# Mutating a nanobody against a translation elongation factor-like protein

The target is a translation elongation factor-like protein from the Parcubacteria group.

Target sequence: MAEKKEQKIADVTHIYGQIKVAILHILKPLGEGQTIHFKGHTTDFTQQVESMQIEHEQVQKVKKGDDIGLKVDKDVRVGDEVFLVEE

Starting nanobody, numbered sequentially rather than by an antibody scheme: EVQLVESGGGLVQAGGSLRLSCAASGSDIENYAMGWYRQAPGKQRVVVASIFPGGITLYSNSVKGRFTISRDNAKNTVYLQMNSLKPEDTAVYYCWLQDEGYDQYWGQGTQVTVSS

The predicted pose of the binder on its target:
Amino acid sequence: MAEKKEQKIADVTHIYGQIKVAILHILKPLGEGQTIHFKGHTTDFTQQVESMQIEHEQVQKVKKGDDIGLKVDKDVRVGDEVFLVEE
Amino acid sequence: EVQLVESGGGLVQAGGSLRLSCAASGSDIENYAMGWYRQAPGKQRVVVASIFPGGITLYSNSVKGRFTISRDNAKNTVYLQMNSLKPEDTAVYYCWLQDEGYDQYWGQGTQVTVSS
């Protein structure tokens, strides 16, 4: 568990709490199925990236500078950091 | 203040299509998240489709590829095109509008019934 380092890959920039969605500003590439770790003052949990791509928008991977919406498993706050967790 | 008026529900045979509309008044929708919940009898409501400022969309896995959410800011209206309808899509569909944070508004709902 501690043998791999996590890289910061996004910041949480907006939240929509009633539908449990966060908007992430992407800093490094991220793809469907990867595991990410939300970290902040009151936030510390991991989840998998669900497919955001629906055939219409062709988003299987996202890159630096993209903004994406993501369903979150637990509450997050604006300013929380997002890290990639190796499998 | 913000009012949402839903239309387009009804009875349709399996395999058919419906287009739901949600007209908003009291605020321009351009800067809000909007979308649709559905709630089947005896079940919890679930989000089926969402559209966010900047054109980001999210769909539940159960409706991906069959439902399409879109927004017409000039008409202050959000649409849900529902294709390839199945009996399990039977539910009351609620249009919602979500401000950043936790403030949310929704309409009275429109019944969609899909017969086999």
């Amino acid at each position: 568990m501690a043998e791999k380092k996590e890289q910061k890959i996004a910041d949480v920039t907006h939240i929509y709490g009633q539908i449990k969605v966060a908007i992430l500003h992407i800093l490094k590439p991220l793809g469907e199925g990867q595991t990410i770790h939300f970290k902040g003052h009151t936030t510390d949990f991991t989840q998998q990236v669900e497919s955001m791509q629906i055939e219409h928008e062709q988003v299987q991977k996202v890159k630096k500078g993209d903004d994406i919406g993501l369903k979150v498993d637990k509450d997050v706050r604006v300013g929380d950091e997002v890290f990639l967790v190796e499998e | 203040e913000v009012q949402l008026v839903e239309s387009g529900g009804g009875l349709v045979q399996a395999g058919g299509s419906l287009r739901l509309s949600c007209a908003a008044s009291g605020s321009d929708i351009e800067n809000y998240a909007m979308g649709w919940y559905r709630q089947a009898p005896g079940k919890q409501r679930v989000v089926v489709a969402s559209i966010f400022p900047g054109g980001i969309t999210l769909y539940s896995n159960s409706v991906k590829g069959r439902f399409t959410i879109s927004r017409d800011n000039a008409k202050n209206t959000v649409y849900l095109q529902m294709n390839s309808l199945k009996p399990e899509d039977t539910a009351v569909y609620y249009c919602w509008l979500q401000d950043e944070g936790y403030d949310q508004y929704w309409g009275q709902g429109t019944q969609v019934t899909v017969s086999s």

All structures and binding outcomes here are computed predictions, not measurements.

## Mutant 1

With p.Gln98Glu/p.Glu100Leu/p.Gly101Asp, predicted binding deteriorates sharply versus the starting design. In the original CDR3 loop, Gln98 lies against target Tyr16 and Gln18, Glu100 hydrogen-bonds to target His14, and Gly101 pairs backbone to backbone with target Ile15 and Gly17. The mutant cannot be placed reliably. A side chain at 101 may disturb that close pairing, but no mutation is tested alone.

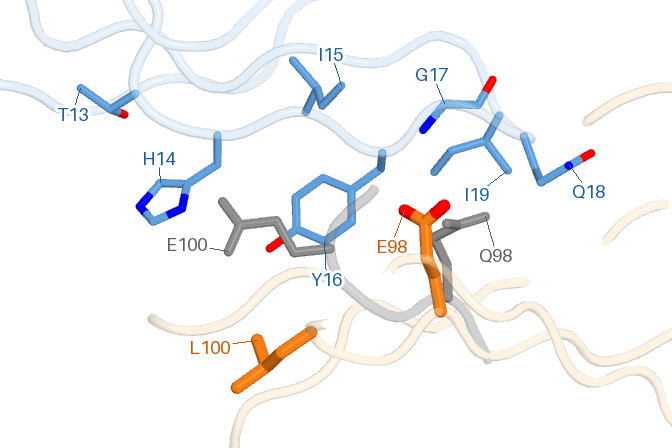
Overlay of p.Gln98Glu/p.Glu100Leu on the earlier pose near target Thr13 to Ile19, with old side chains gray, new ones orange and target residues blue. These views use one predicted model apiece and draw its polar contacts as dashes; the text goes by what most predictions agree on, which may be fewer bonds.

## Mutant 2

The p.Gly55Asp mutant's engagement with the target is predicted to fade. Gly55, in CDR2, has no lasting target contact, and the mutant's position is uncertain, so contacts do not explain the loss.

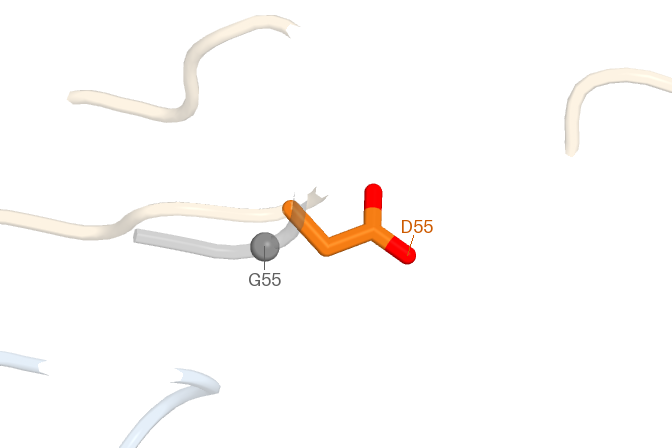
The p.Gly55Asp site, with no target residue near enough to draw.

## Mutant 3

Under p.Glu100Gln/p.Gln104Thr, predicted affinity moves downward. Beforehand, binder Glu100 meets target His14 and Tyr16, and binder Gln104 rests on target Gln18; afterward, no dependable arrangement emerges. Removing the charge beside the histidine or shortening the side chain at 104 could be responsible.

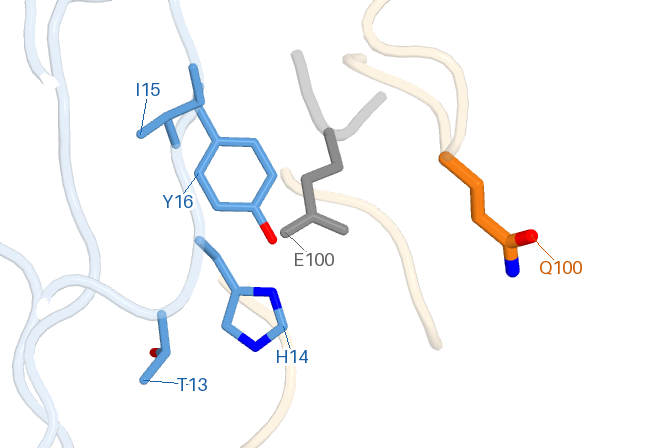
Overlay of p.Glu100Gln on the earlier pose, near target His14 and Tyr16.

## Mutant 4

With p.Phe52Tyr/p.Asp99Tyr/p.Gly101Ile/p.Tyr102Asn, modelled binding deteriorates greatly. Binder Phe52 normally sits among target Tyr16, Ile19, Val21 and Ile23, a hydrophobic patch where an added hydroxyl could be costly to bury. In CDR3, Asp99 only grazes the target, but Gly101 and Tyr102 make backbone hydrogen bonds that a branched isoleucine might distort. Without a trustworthy mutant complex, both explanations are tentative.

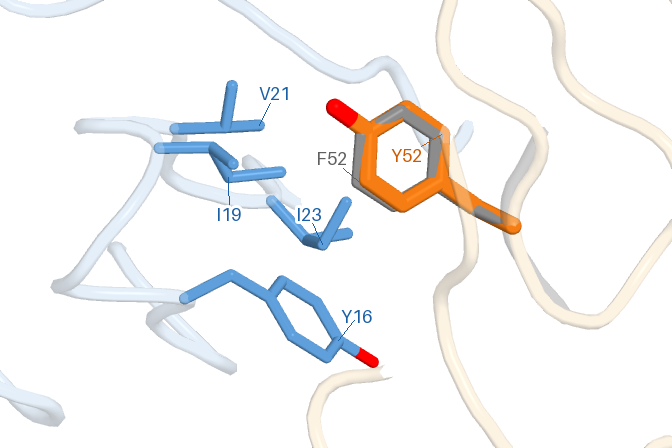
Overlay of p.Phe52Tyr on the earlier pose, with target Tyr16, Ile19, Val21 and Ile23.

## Mutant 5

The p.Ile56Leu/p.Leu58Phe/p.Tyr59Gly/p.Tyr102Leu mutant's engagement is expected to fade markedly. In the starting CDR2, Ile56 contacts target Asp67 and Ile68, Leu58 contacts target Val21 and Gly69, and Tyr59 has no regular partner. Binder Tyr102 covers target Gly17. The mutant finds no clear placement, perhaps because packing against the target's strands depends on shape as well as hydrophobicity.

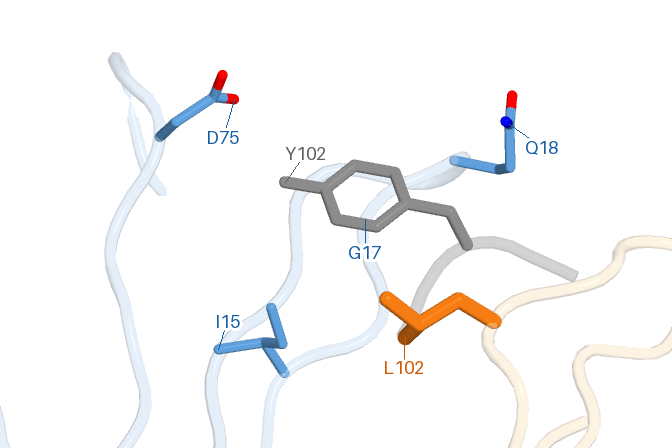
Overlay of p.Tyr102Leu on the earlier pose, near target Gly17 and Gln18.

## Mutant 6

Under p.Ala33Gly/p.Tyr59Asn/p.Gln104Leu, predicted affinity moves upward, making this the best design so far. Losing the methyl at CDR1 position 33 loosens contact with target Tyr16. Binder Asn59 gains a backbone hydrogen bond to target Ser51, while Leu104 takes over the packing against target Gln18.

Elsewhere, binder Leu58 reaches target Ser51 and Lys71, and framework Lys64 forms a salt bridge with target Glu32. Binder Glu100 releases target His14, and Gly101 loses its bond to target Ile15. The nanobody seems to trade some CDR3 contact for CDR2 and framework contact, though no single mutation can be credited.

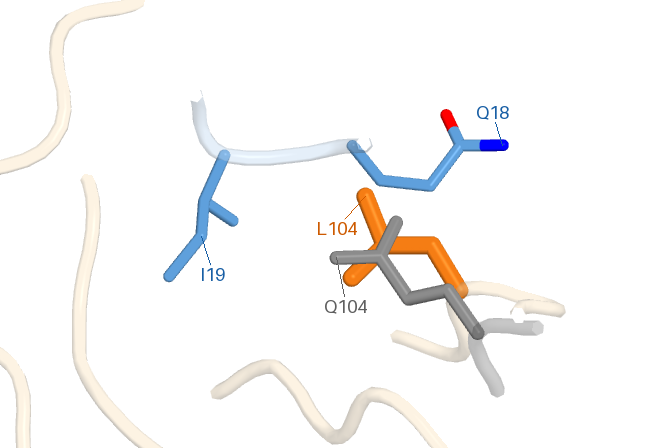
The p.Gln104Leu site beside target Gln18 and Ile19.

## Mutant 7

With p.Met34Ile/p.Gly55Asp, computed binding improves over the best design so far, and both mutations are kept. CDR1 position 34 has no persistent target contact in either form, and position 55 still only brushes target His56, leaving the gain unexplained. Asp55 was unfavorable in mutant 2, so its effect may depend on the surrounding sequence, or Ile34 may outweigh it.

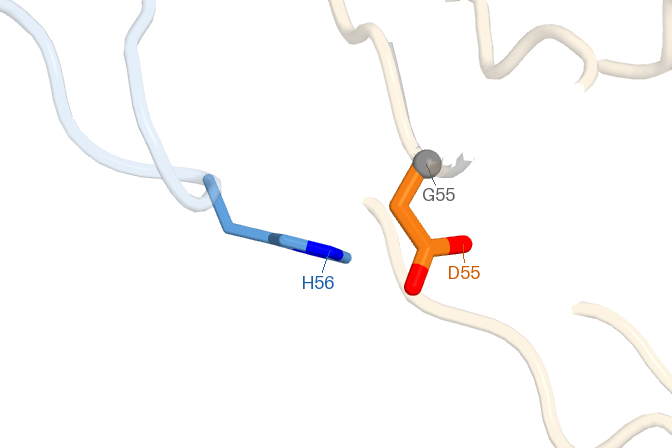
The p.Gly55Asp site beside target His56.

## Mutant 8

The p.Gly33Ala/p.Asp55Gly/p.Asn59Tyr/p.Gln98Ile mutant's predicted engagement fades. Binder Ala33 regains target Tyr16, Ile98 adds contact with target Ile19, and Gly55 skims target Glu55. However, Tyr59 leans on target Gln53 instead of bonding to target Ser51. Binder Leu58 also loses that serine, although Lys64 now touches it, and binder Ile69 loses a backbone hydrogen bond to target His56. The extra nonpolar packing apparently fails to repay these losses.

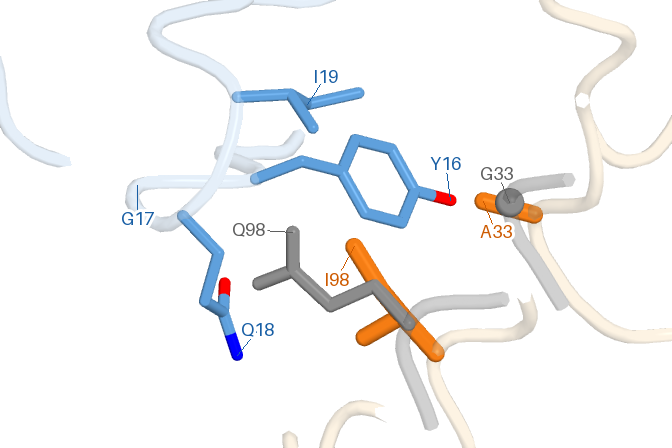
The p.Gln98Ile/p.Gly33Ala sites with target Tyr16 to Ile19.

## Mutant 9

Under p.Leu58Arg, modelled affinity moves steeply downward. Binder Leu58 fits against target Val21, Ser51, Gly69 and Leu70, whereas the arginine mutant has no convincing binding mode. This lone mutation pins the loss on position 58. A long, charged side chain probably cannot fit or stay hydrated on this largely nonpolar surface.

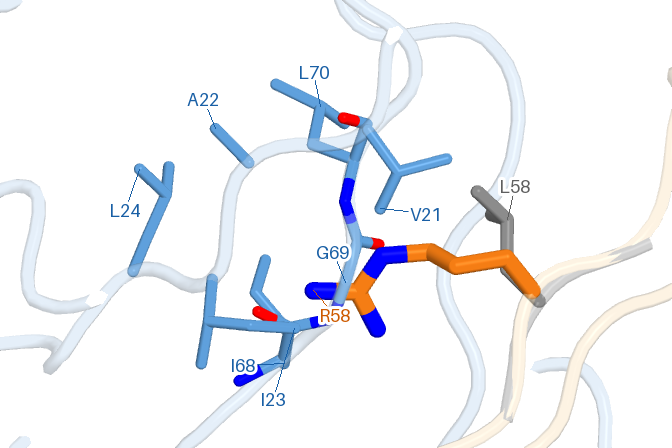
Overlay of p.Leu58Arg on the earlier pose, near target Val21, Ile23, Gly69 and Leu70.

## Mutant 10

With p.Gln98Glu, predicted binding improves, and the mutation is carried forward. Binder Glu98 keeps the packing against target Tyr16 and Gln18 and adds hydrogen bonds to the backbone of target Gly17, Gln18 and Ile19. Glutamate has nearly the shape of glutamine, but both its terminal oxygens accept hydrogen bonds, which plausibly suits a loop presenting backbone NH groups. The same mutation was in mutant 1, where its companions or the earlier background presumably masked its value.

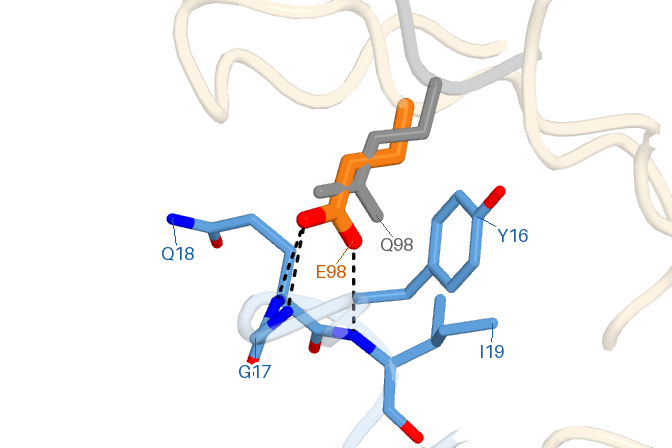
The p.Gln98Glu site with target Tyr16, Gly17, Gln18 and Ile19.

## Mutant 11

The p.Tyr102Asp mutant's engagement is expected to remain steady, so the best design so far retains Tyr102. Either residue makes a backbone hydrogen bond to target Gln18. A contact that relies on the main chain may explain why such different side chains perform alike.

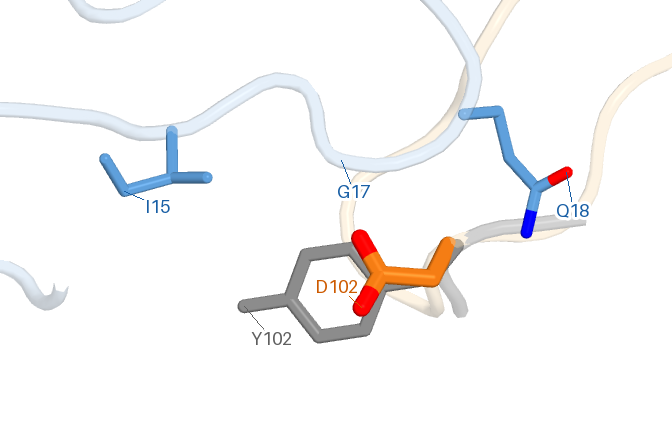
The p.Tyr102Asp site near target Ile15, Gly17 and Gln18.

## Mutant 12

Under p.Gly33Val/p.Asp55Val/p.Leu58Ile, computed affinity falls a long way. Before the change, binder Gly33 and Asp55 lightly touch target Tyr16 and His56, respectively, and Leu58 is seated on the target's strands. The mutant's placement is unresolved. All the new side chains branch next to the backbone, which might crowd the interface or strain the loops.

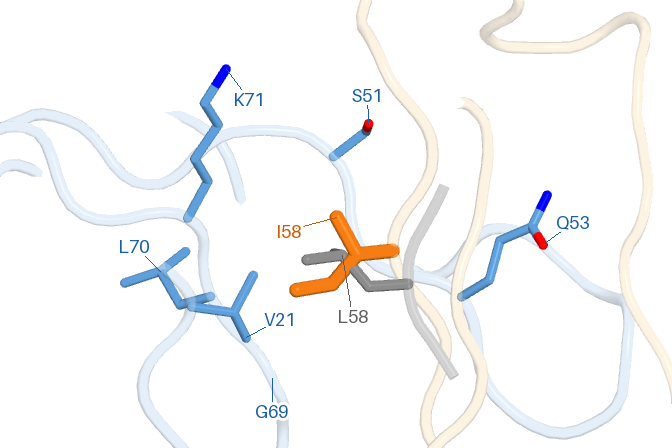
The p.Leu58Ile site among target Val21, Ser51, Gly69 and Leu70.

## Mutant 13

With p.Tyr32Phe/p.Ser50Pro/p.Asn59Phe/p.Trp96Tyr, predicted binding deteriorates severely. Binder Tyr32 and Ser50 make only glancing contacts, but Asn59 engages target Ser51 and Gln53, and Trp96 presses on target Ile19. No reliable complex shows what replaces these interactions. Proline might distort the binder's backbone, or the smaller ring at 96 might cover the isoleucine less well.

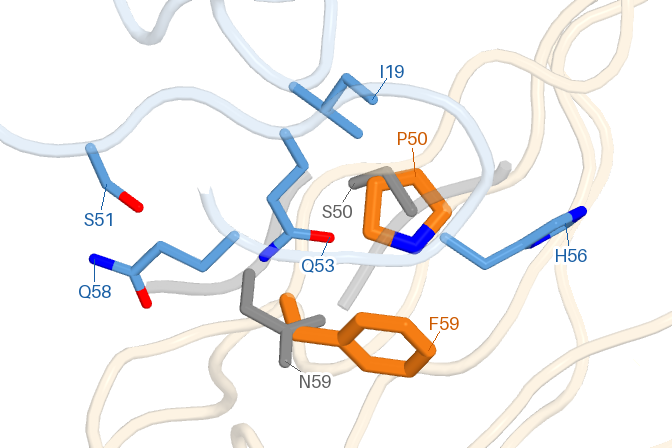
The p.Asn59Phe/p.Ser50Pro sites with target Ile19, Ser51 and Gln53.

## Mutant 14

The p.Thr57Tyr/p.Leu104Ile mutant's modelled engagement fades sharply. In CDR2, Thr57 hydrogen-bonds to target Gln53 and touches target His56. Tyrosine spreads across target Gln53, Glu55 and His56, bonding to the histidine instead. Binder Asn59 gains a backbone bond to target Gln53, binder Ile69 loses its own to target His56, and Ile104 still meets target Gln18. These exchanges do not explain so large a drop, and they show that broader contact need not be better.

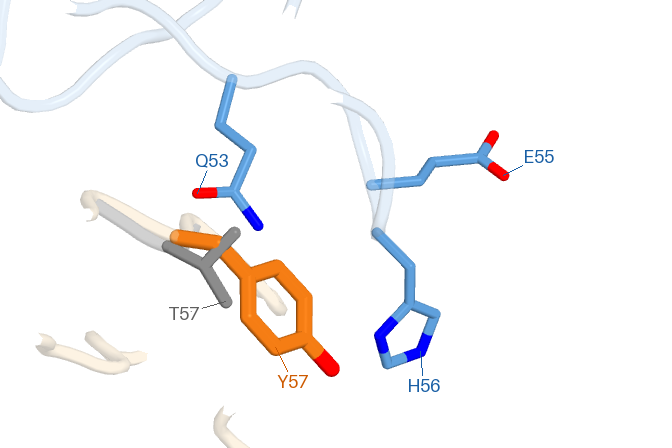
The p.Thr57Tyr site with target Gln53, Glu55 and His56.

## Mutant 15

Under p.Tyr32Asn, predicted affinity hardly moves, and the mutation is not kept. Both residues at this CDR1 position merely graze target Tyr16, suggesting that the binder's ring contributes little here.

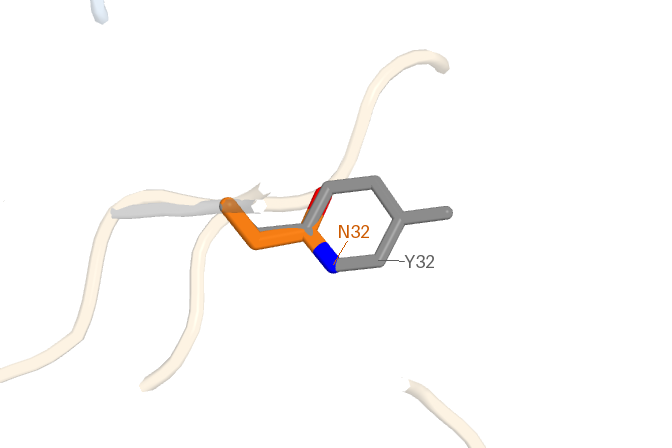
The p.Tyr32Asn site, with no target residue close enough to show.

## Mutant 16

With p.Asp55Gly/p.Asn59Tyr/p.Glu98Leu/p.Tyr102Asp, computed binding deteriorates greatly. Binder Leu98 lies against target Tyr16, Gln18 and Ile19, but its side chain cannot form glutamate's hydrogen bonds. Binder positions 58 and 59 lose target Ser51, and Gly55 makes no stable contact. Binder Asp102 bonds to the backbone of target Gly17 and Gln18, seemingly without making up for the combined losses.

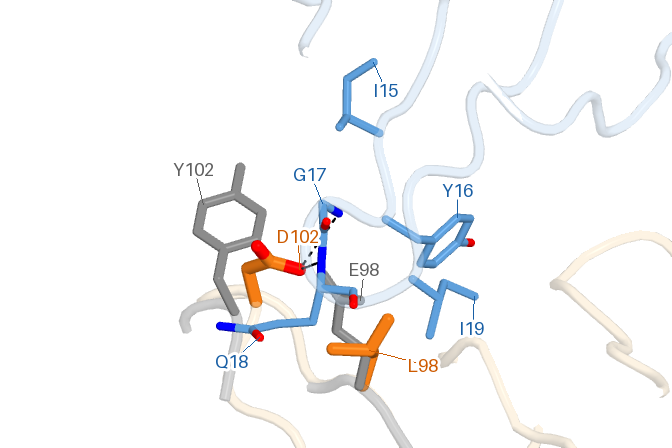
The p.Glu98Leu/p.Tyr102Asp sites along target Ile15 to Ile19.

## Mutant 17

The p.Asn31Ile/p.Ile51His/p.Tyr102Asp/p.Asp103Asn mutant's engagement is predicted to intensify, and all four mutations are kept. Their own contacts scarcely change: binder positions 31 and 103 have no consistent partner, 51 brushes target His56, and 102 keeps its backbone bond to target Gln18. Binder Asp55, however, now rests against target His56 and hydrogen-bonds to it, while binder Ile69 gives up its bond to that residue. The benefit may therefore be indirect, through an adjustment of CDR2.

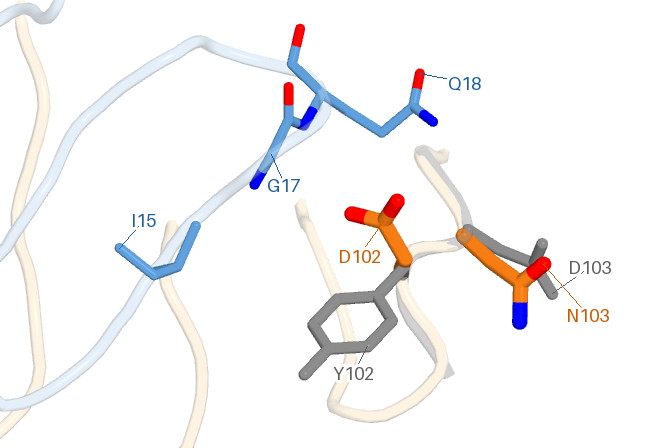
The p.Tyr102Asp/p.Asp103Asn sites near target Ile15, Gly17 and Gln18.

## Mutant 18

Under p.Asn59Tyr/p.Glu98Gln/p.Asp102Tyr, expected affinity moves far downward. These reversions replace binder residues that bond to target Ser51 and the target's Gly17 to Ile19 loop, and the mutant lacks a well-defined pose. Since the exchange at 102 was neutral in mutant 11, positions 98 and 59 are the likelier causes.

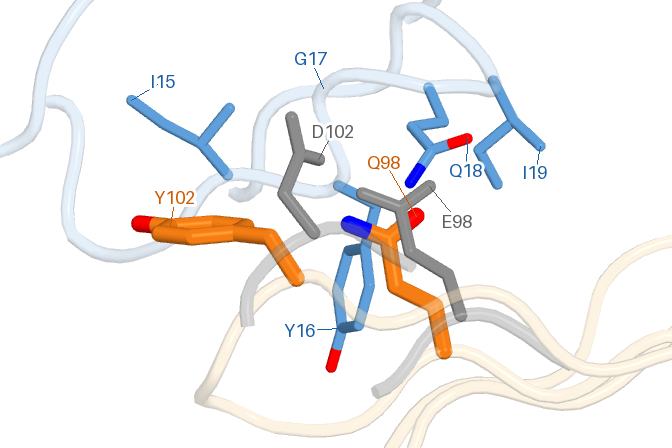
The p.Glu98Gln/p.Asp102Tyr sites along target Ile15 to Ile19.

## What this target wants from a binder

The best design overall is mutant 17, which also carries the mutations of mutants 6, 7 and 10. It is predicted to bind far better than the start, with a confidently modelled interface.

Final sequence: EVQLVESGGGLVQAGGSLRLSCAASGSDIEIYGIGWYRQAPGKQRVVVASHFPGDITLNSNSVKGRFTISRDNAKNTVYLQMNSLKPEDTAVYYCWLEDEGDNLYWGQGTQVTVSS

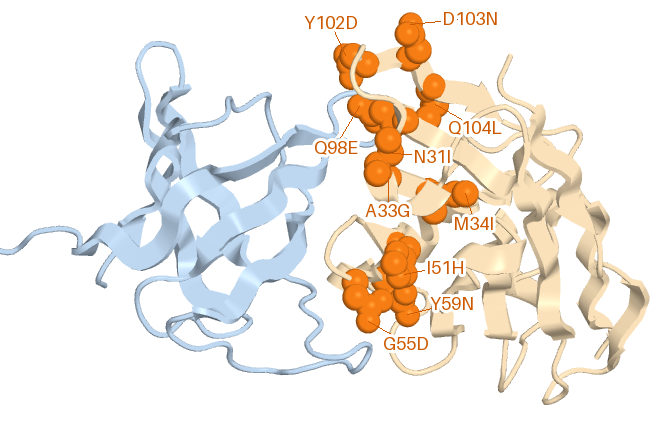
The final complex, with the target pale blue, the binder pale orange and side chains that differ from the start as orange spheres.

At the target's Gly17 to Ile19 loop, the predictions favor a carboxylate that accepts backbone hydrogen bonds. Binder Glu98 supplies it, and is the only gain traced to a single mutation. Around it, hydrophobic Val47, Phe52 and Trp96 of the binder cover target Ile19, with Phe52 extending to target Tyr16, Val21 and Ile23. Binder Leu104 rests on target Gln18.

Along the target's strands, the predictions favor leucine at binder position 58, with nonpolar Ile56 nearby. Small polar residues line this region: binder Asp55, Thr57 and Asn59 bond to target His56, Gln53 and Ser51, respectively. Framework Lys64 adds a positive charge opposite target Glu32. The separate benefits of these polar contacts are not established.

Binder position 32 tolerates asparagine, and 102 tolerates aspartate. The predictions argue most directly against arginine at 58. With less certainty, because the mutations came in groups, they also disfavor other shapes at 58, aromatic rings at 57 or 59, nonpolar residues at 98, and replacing Gly101.